Q: The target is a bacterial bacteriocin-protection protein, with this sequence: MESIFFSSPEELRDWLEEHHATASECRVGIWKKETGKPTLSWSEAVDQALCYGWIDGRQSPIDDFSWSIRFTPRRPRSNWSQVNLRKIEKLTAQGLMRPAGIAVFEARDRDREEKPVWEFEAAQLARFQAEPRAWEWFSGQAPSYRKSAIHHVISAKREETRERRLDQLIADSLEGVRLKPFRRPGT

The starting minibinder, 65 residues long, is: NAEFEQQKEMYEYVKEYYKELEKEFNKTKDSEEQELLEDDMEFAKEFIEESEEYIKEVEEKLKKQ

Computed backbone of the complex, before any changes:
């Protein structure tokens, strides 16, 4: 299925209004900022998808100037991130939610909602503090970075992944660098 | 302010990180490796979306001043 480039969030909304109940997917094309072409952001596309009970999936390059994001109808047991939950609140307050999106949200699996707390568990904190030079460096970093790093560790669904992410955070902190997602590429 | 500029910088880095994850995901056929990459990609996607909202809100407030 070819990608569709929308000039605005409203154009995507119009497409969803017409097609959300019958289409199985929409590959939304997004122009890179450097092109100067009219487009929408990933976040704006998610807003419209939520209004109609749709979810974003894999992002793939089209060419050197554009990307696509695959959107599909949400399944009954799909996950609900804190970002998505906050977007639902905002969209509802703005009167933008459509009946299909409301129905999907109300039928959601509450066990699939992301927890809002971004704090280390006691054992994890103890492990980090057992490397005092790493902990000292981390504690001295900007609040936005510390919050983001904790979120990265805690948000992993599998314990094995959470342990791996904590190990990497401790190792990087000992070397005095930020976690890879939050530092300049190639460093 | 300095904190806002750091948030924008991290936002740009996470977008590049996501592209790297996509390349690795497209190269591997191992389903276990793909699952781990999807977890990392999901985090990066959520961070990007939250950052875009935050940046938009701060920039709109600055316009009103």
């Amino acid at each position: 299925m070819e990608s569709i480039f929308f000039s605005s969030p409203e154009e995507l909304r119009d497409w969803l209004e017409e097609h959300h109940a019958t289409a199985s997917e929409c590959r939304v094309g997004i122009w890179k900022k450097e092109t100067g072409k009219p487009t929408l952001s990933w976040s704006e596309a998610v807003d419209q998808a939520l209004c109609y009970g749709w979810i974003d999936g894999r992002q793939s390059p089209i060419d050197d100037f554009s990307w696509s994001i695959r959107f599909t109808p949400r399944r009954p047991r799909s996950n609900w991130s804190q970002v998505n939950l906050r977007k639902i609140e905002k969209l509802t307050a703005q009167g933008l939610m459509r009946p299909a999106g409301i129905a999907v949200f109300e039928a959601r699996d509450r066990d699939r909602e992301e927890k809002p707390v971004w704090e280390f568990e006691a054992a994890q904190l103890a492990r980090f503090q057992a490397e005092p030079r790493a902990w000292e460096w981390f504690s001295g970093q900007a609040p936005s970075y510390r919050k983001s790093a904790i979120h990265h560790v805690i948000s992993a669904k599998r314990e094995e992944t959470r342990e791996r992410r904590l190990d990497q955070l401790i190792a990087d902190s000992l070397e005095g660098v930020r976690l890879k997602p939050f530092r300049r590429p190639g460093t | 302010n300095a904190e806002f500029e750091q948030q924008k910088e991290m936002y740009e880095y996470v977008k590049e990180y996501y592209k790297e994850l996509e390349k690795e995901f497209n190269k591997t056929k191992d389903s276990e490796e793909q699952e781990l990459l999807e977890d990392d990609m999901e985090f990066a996607k959520e961070f990007i979306e939250e950052s875009e909202e935050y940046i938009k809100e701060v920039e709109e407030k600055l316009k009103k001043q």

Where do they meet?

A: The binder's first helix lies along target Ser144, Tyr145 and the loop from Lys180 to Pro185. Its second helix reaches target Trp42, His151, His152 and a basic patch of Lys157, Arg158, Arg164 and Arg165. Every structure and binding outcome here is computed, not measured. Each candidate is compared with the reference, the best design so far.

Q: Take V14L, E22L, K45D and E52S. Binder Val14 sits against target Pro181 and Phe182, Glu22 hydrogen-bonds to target Gln59, and Lys45 and Glu52 touch target Trp42 and Ser43. Which way does binding move?

A: Predicted binding falls sharply, and no reliable pose emerges. Leucine may crowd the loop, but any of these substitutions could be responsible.

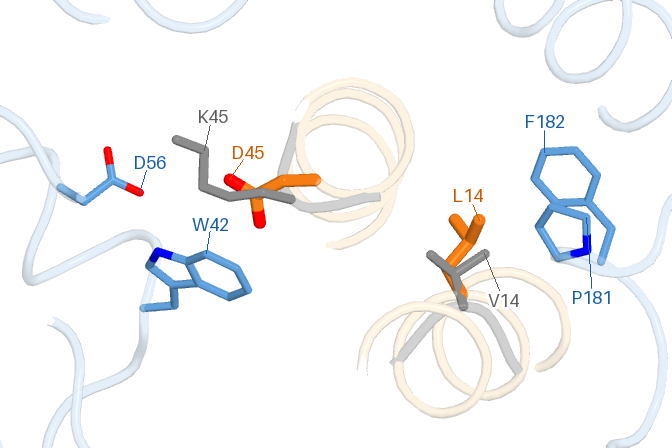
V14L and K45D overlaid near target Trp42, Asp56, Pro181 and Phe182, with old side chains gray, new ones orange and target residues blue. Dashes in these pictures mark polar contacts in a single prediction; only those that persist from model to model count as bonds in the text.

Q: Would V14W with E53W beat the reference? Besides that loop contact, it replaces Glu53's salt bridge to target Lys87.

A: It is predicted to fall far short, with its placement uncertain. Tryptophan may be too bulky for valine's space, though the other substitution could also matter.

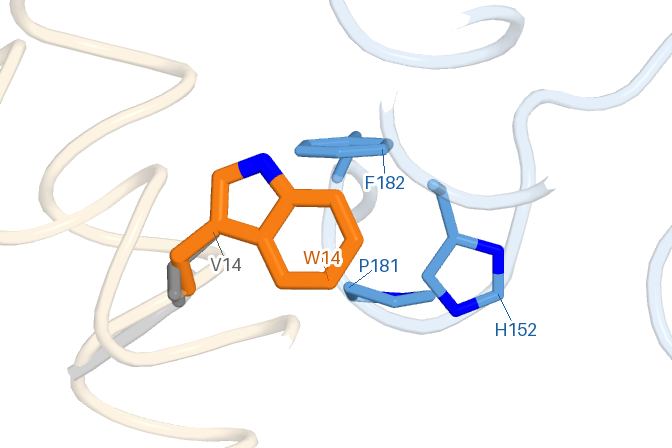
V14W overlaid near target His152, Pro181 and Phe182.

Q: How would Y13I and N26W change engagement? Tyr13 lies along target Phe182 to Pro185, while Asn26 grazes target Arg58.

A: Modelled engagement weakens. Trp26 gains target Pro61, Asp63 and Asp64, but Ile13 misses Pro185, and binder Val14 loses its packing and backbone hydrogen bond with Pro181. That loosened grip may outweigh the gain.

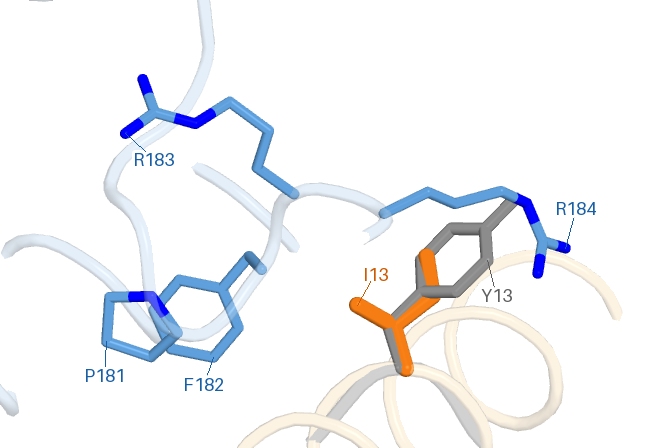
Y13I beside target Pro181 through Arg184.

Q: Is E35K an improvement? Glu35 forms a salt bridge with target Arg158.

A: Yes, it is predicted to be, and it becomes the reference. Lys35 only brushes Arg158, so the contacts don't explain the gain. The bridge appears dispensable.

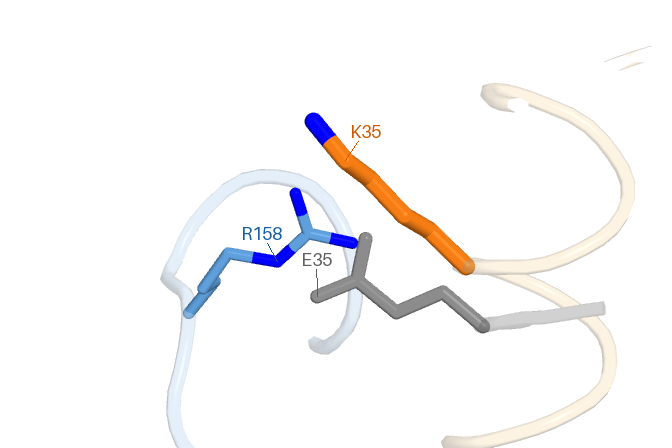
E35K beside target Arg158.

Q: Which way does binding go with E3R and F43Y? Glu3 hydrogen-bonds to target Ser144, and Phe43 nestles among target His151, His152 and Phe182.

A: Steeply down in the prediction, with no dependable pose. Arginine cannot accept hydrogen bonds as glutamate does, and tyrosine's hydroxyl may not fit the aromatic cluster.

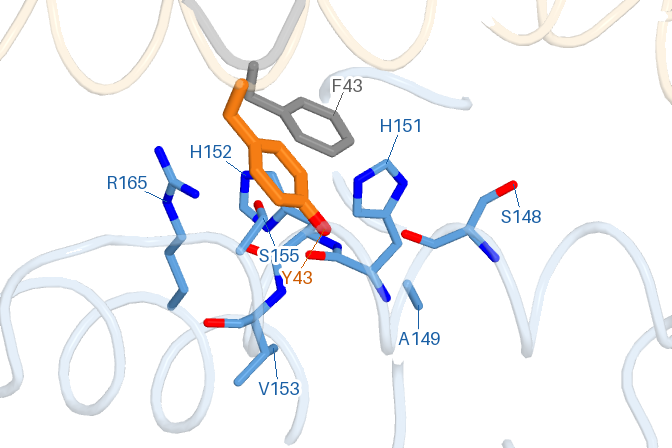
F43Y overlaid near target Ser148, His151, His152 and Arg165.

Q: Would Y17V with E46Y do better? Tyr17 rests on target Lys180 and Pro181; Glu46 touches target Ser81, near the like-charged Glu114.

A: It is expected to do far worse, and its position is unresolved. Valine may be too short to replace a ring lying against proline.

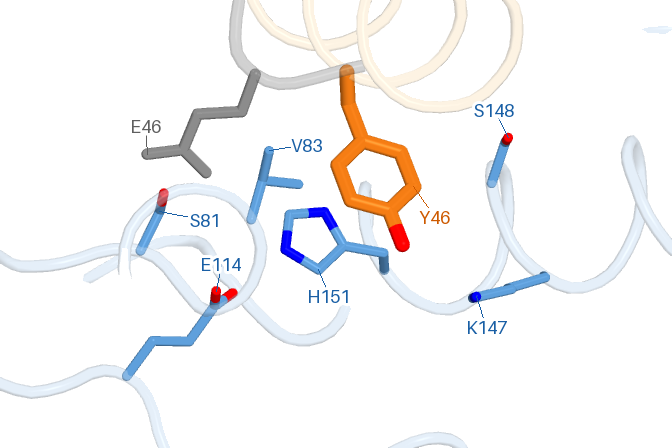
E46Y near target Ser81, Glu114 and His151.

Q: What do Y17E and E53K do to engagement? Tyr17 covers that same loop, and Glu53 now just skims target Ser43, Lys87 and Lys90.

A: They greatly weaken predicted engagement, leaving no trustworthy pose. Both candidates lacking Tyr17 suffer, suggesting its ring matters, though neither changes it alone.

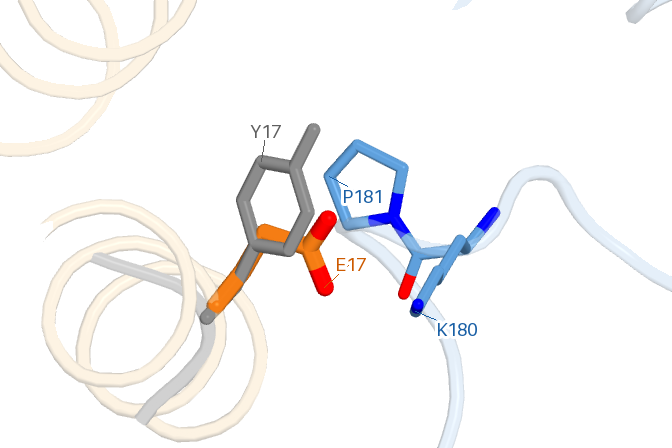
Y17E overlaid near target Lys180 and Pro181.

Q: Do F25A, I48F, E49M and K56L improve things? Phe25 touches target Arg58 and Ile48 target Trp42. Glu49 lies near target Asp56, and Lys56 grazes target Glu44.

A: No, they are a large predicted step backward. Met49 packs against target Trp42, Ser43, Val46 and Val83, but the other new residues make no lasting contact. The lost packing may cost more than methionine adds.

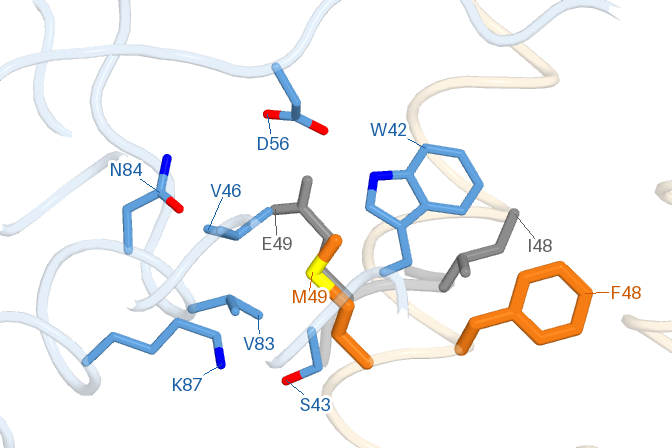
E49M and I48F near target Trp42, Ser43, Val46 and Val83.

Q: Where do E16M, L36I, K61E and K64R take binding? Glu16 touches target Pro185, Leu36 brushes target Arg158 and Arg164, and neither lysine has a steady partner.

A: Upward, by prediction, and all are carried forward. Met16 keeps Pro185, although binder Tyr13 loses it. Ile36 skims Arg164, and the other two remain free. Methionine may suit proline's nonpolar ring better, but its contribution isn't isolated.

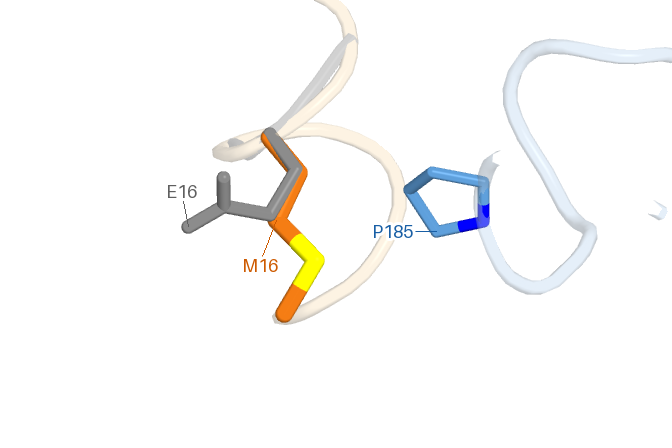
E16M beside target Pro185.

Q: Would Q6Y, F43Y, E50R and R64W beat that? Gln6 hydrogen-bonds to target Arg178, Phe43 occupies the aromatic cluster, Glu50 grazes target His151, and Arg64 is free.

A: They are predicted to fall well short. The binder docks differently, with Tyr6 at target Arg58 and Gln59, and Tyr43 around target Trp42 and Val83. Arg50 and Trp64 find no steady partner. Disrupted anchors probably explain the move.

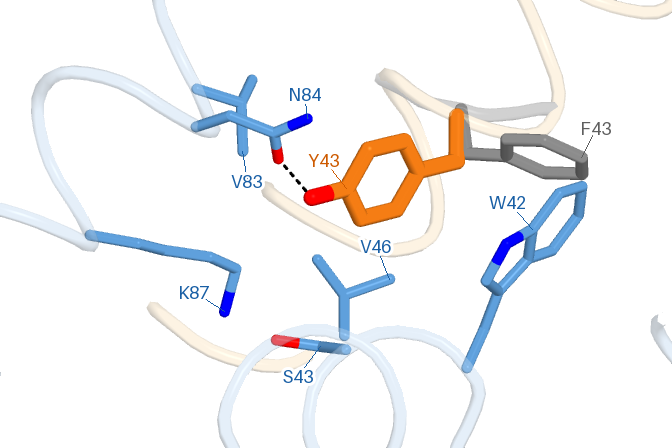
F43Y near target Trp42, Val46, Val83 and Asn84.

Q: How about engagement with Y13D, V14F, F43N and E60M? Tyr13, Val14 and Phe43 all touch target Phe182, while Glu60 has no regular contact.

A: It is modelled as much weaker, without a credible pose. Swapping rings for small polar groups plausibly strips the nonpolar cover from Phe182.

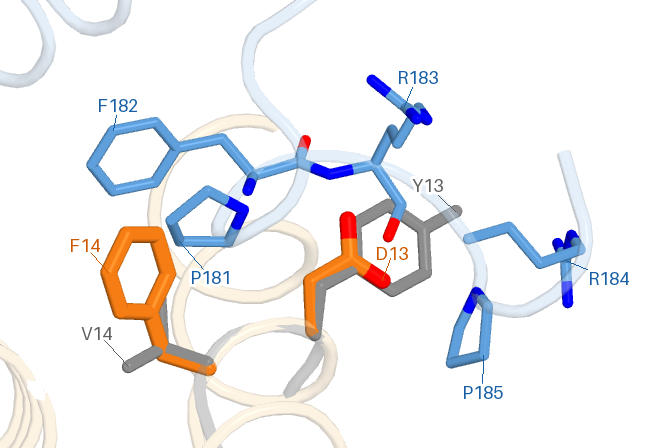
Y13D and V14F overlaid near target Pro181 through Pro185.

Q: Are M10W, E20D, D40E and F43L an improvement? Met10 packs on target Ser144, Tyr145, Ser148 and Phe182, and Glu20 brushes the loop. Asp40 bridges target Arg164 and Arg165, and Phe43 sits in the cluster.

A: No, the prediction is a step backward. The binder relocates: Trp10 meets target Gln59 and Trp67, Glu40 and Leu43 meet target Trp42, and Asp20 is unpartnered. The original site may not accommodate these altered shapes.

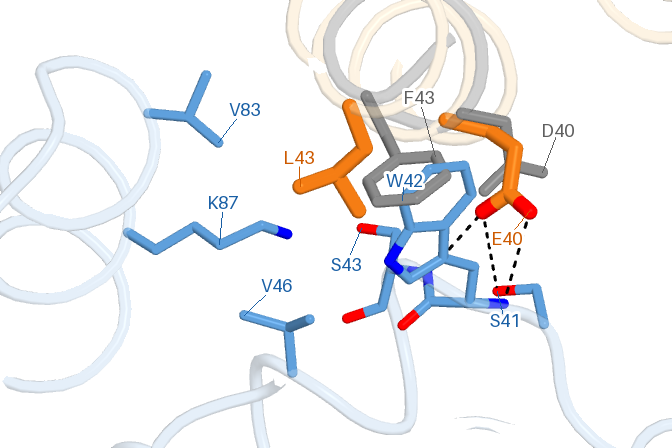
F43L and D40E near target Ser41, Trp42, Ser43 and Val46.

Q: Which direction for F47W and E50M? Phe47 contacts target Ser148 and Phe182, and Glu50 hardly reaches target His151.

A: Predicted binding improves, making this the reference. Trp47 keeps those partners, hydrogen-bonds to Ser148 and reaches His151, where Met50 also packs. The indole offers more surface and a hydrogen-bond donor, which probably helps, though the credit is shared.

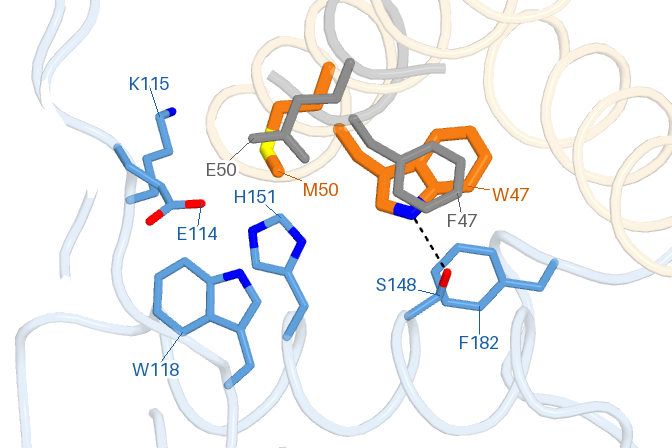
F47W and E50M near target Ser148, His151 and Phe182.

Q: Would E20K, D39E, E42D and E46L come out ahead? Glu20 skims target Pro185, and Asp39 has a backbone hydrogen bond with target Arg165. Glu42 bridges target Lys157, and Glu46 now touches target His151.

A: They are expected to trail badly, with no clear pose. Aspartate at 42 may be too short for Lys157, among other possible causes.

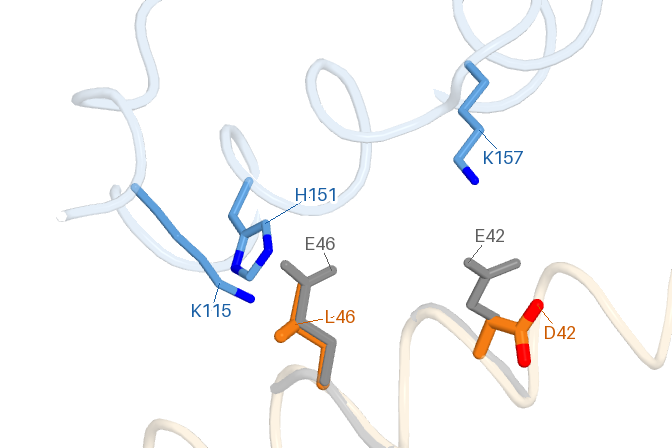
E46L and E42D overlaid near target Lys115, His151 and Lys157.

Q: How would Y13W and D40N affect engagement? Tyr13 spans target Phe182 to Pro185, and Asp40 pairs with target Arg165.

A: Computed engagement drops greatly. Trp13 keeps the same partners, but neutral Asn40 scarcely meets Arg165. The pose shifts, breaking hydrogen bonds from binder Gln6 to target Arg178 and binder Val14 to target Pro181. Lost charge or added bulk could be responsible.

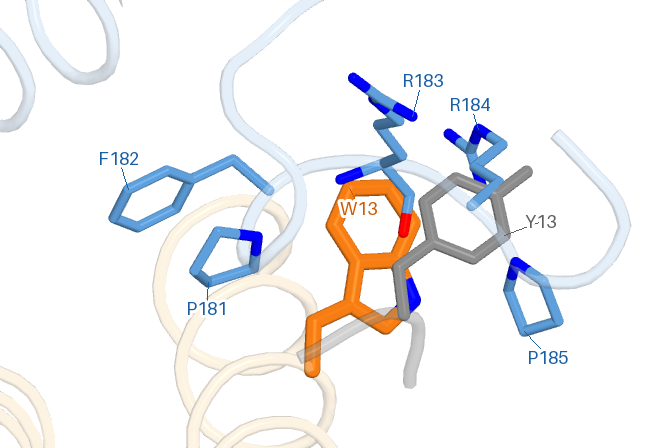
Y13W beside target Pro181 through Pro185.

Q: Do E3D, E20R, E42K and E46F improve on the reference? The old glutamates contact target Ser144, Pro185 (faintly), Lys157 and His151, respectively.

A: No, they are predicted to be far worse, and the docking is uncertain. Lys42 would face another positive charge, a plausible but unisolated cause.

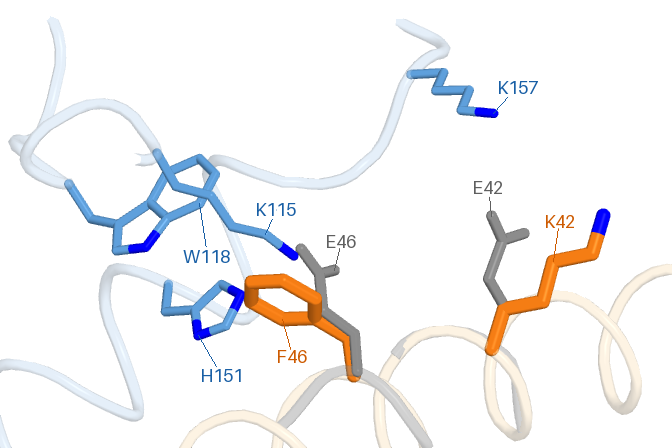
E46F and E42K overlaid near target Trp118, His151 and Lys157.

Q: Which way for Q6D, Q7T, D39E and K63A? Gln6 touches target Ala142 and hydrogen-bonds to Arg178, and Gln7 grazes target Ser144. Asp39 has its backbone bond with target Arg165, and Lys63 is free.

A: Predicted binding rises, and these substitutions are kept. In a shifted pose, Asp6 bridges Arg178 and hydrogen-bonds to Ser144, which Thr7 still grazes. Glu39 adds salt bridges to target Arg158 and Arg164 and a hydrogen bond to Thr161, while Ala63 meets target Lys33. Better charge pairing is the likely reason. D39E also appears in a much poorer candidate, so context matters.

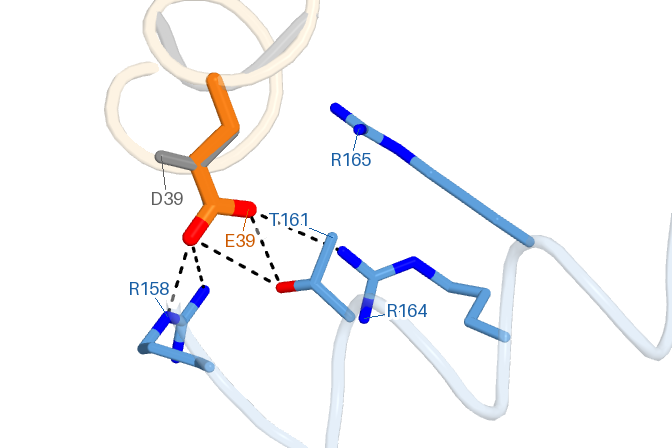
D39E beside target Arg158, Thr161, Arg164 and Arg165.

Q: Which design is best overall?

A: That last one, with a confidently modelled interface and far better predicted binding than the start: NAEFEDTKEMYEYVKMYYKELEKEFNKTKDSEEQKILEEDMEFAKEWIEMSEEYIKEVEEELARQ

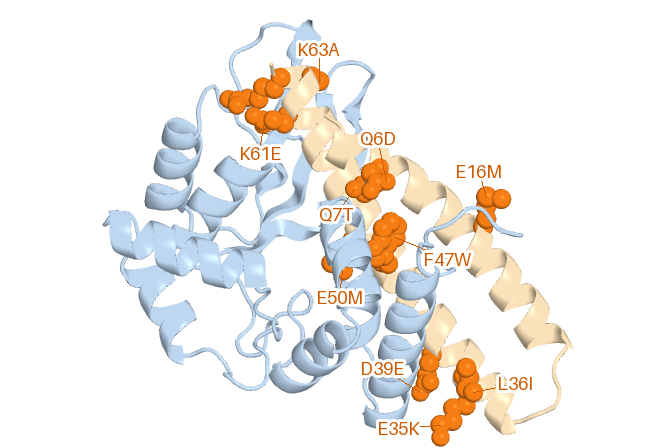
The final complex, with the target pale blue, the binder pale orange and side chains that differ from the start as orange spheres.

Q: What does this target want from a binder?

A: The predictions favor nonpolar packing around target Phe182, supplied by binder Met10, Tyr13, a compact Val14, Phe43 and Trp47. Tyr17 and Met16 cover the neighbouring loop, and Met50 joins Trp47 on target His151.

Around that core they favor acidic binder residues: Glu3 at target Ser144, Asp6 at Arg178, Glu39 at Arg158 and Arg164, Asp40 at Arg165, and Glu42 at Lys157. Not every salt bridge counts, as E35K shows.

They disfavor enlarging Val14, replacing the rings at 13, 17 or 43, and removing the negative charge at 40 or 42. Those warnings come from combined substitutions, so each individual assignment remains an inference.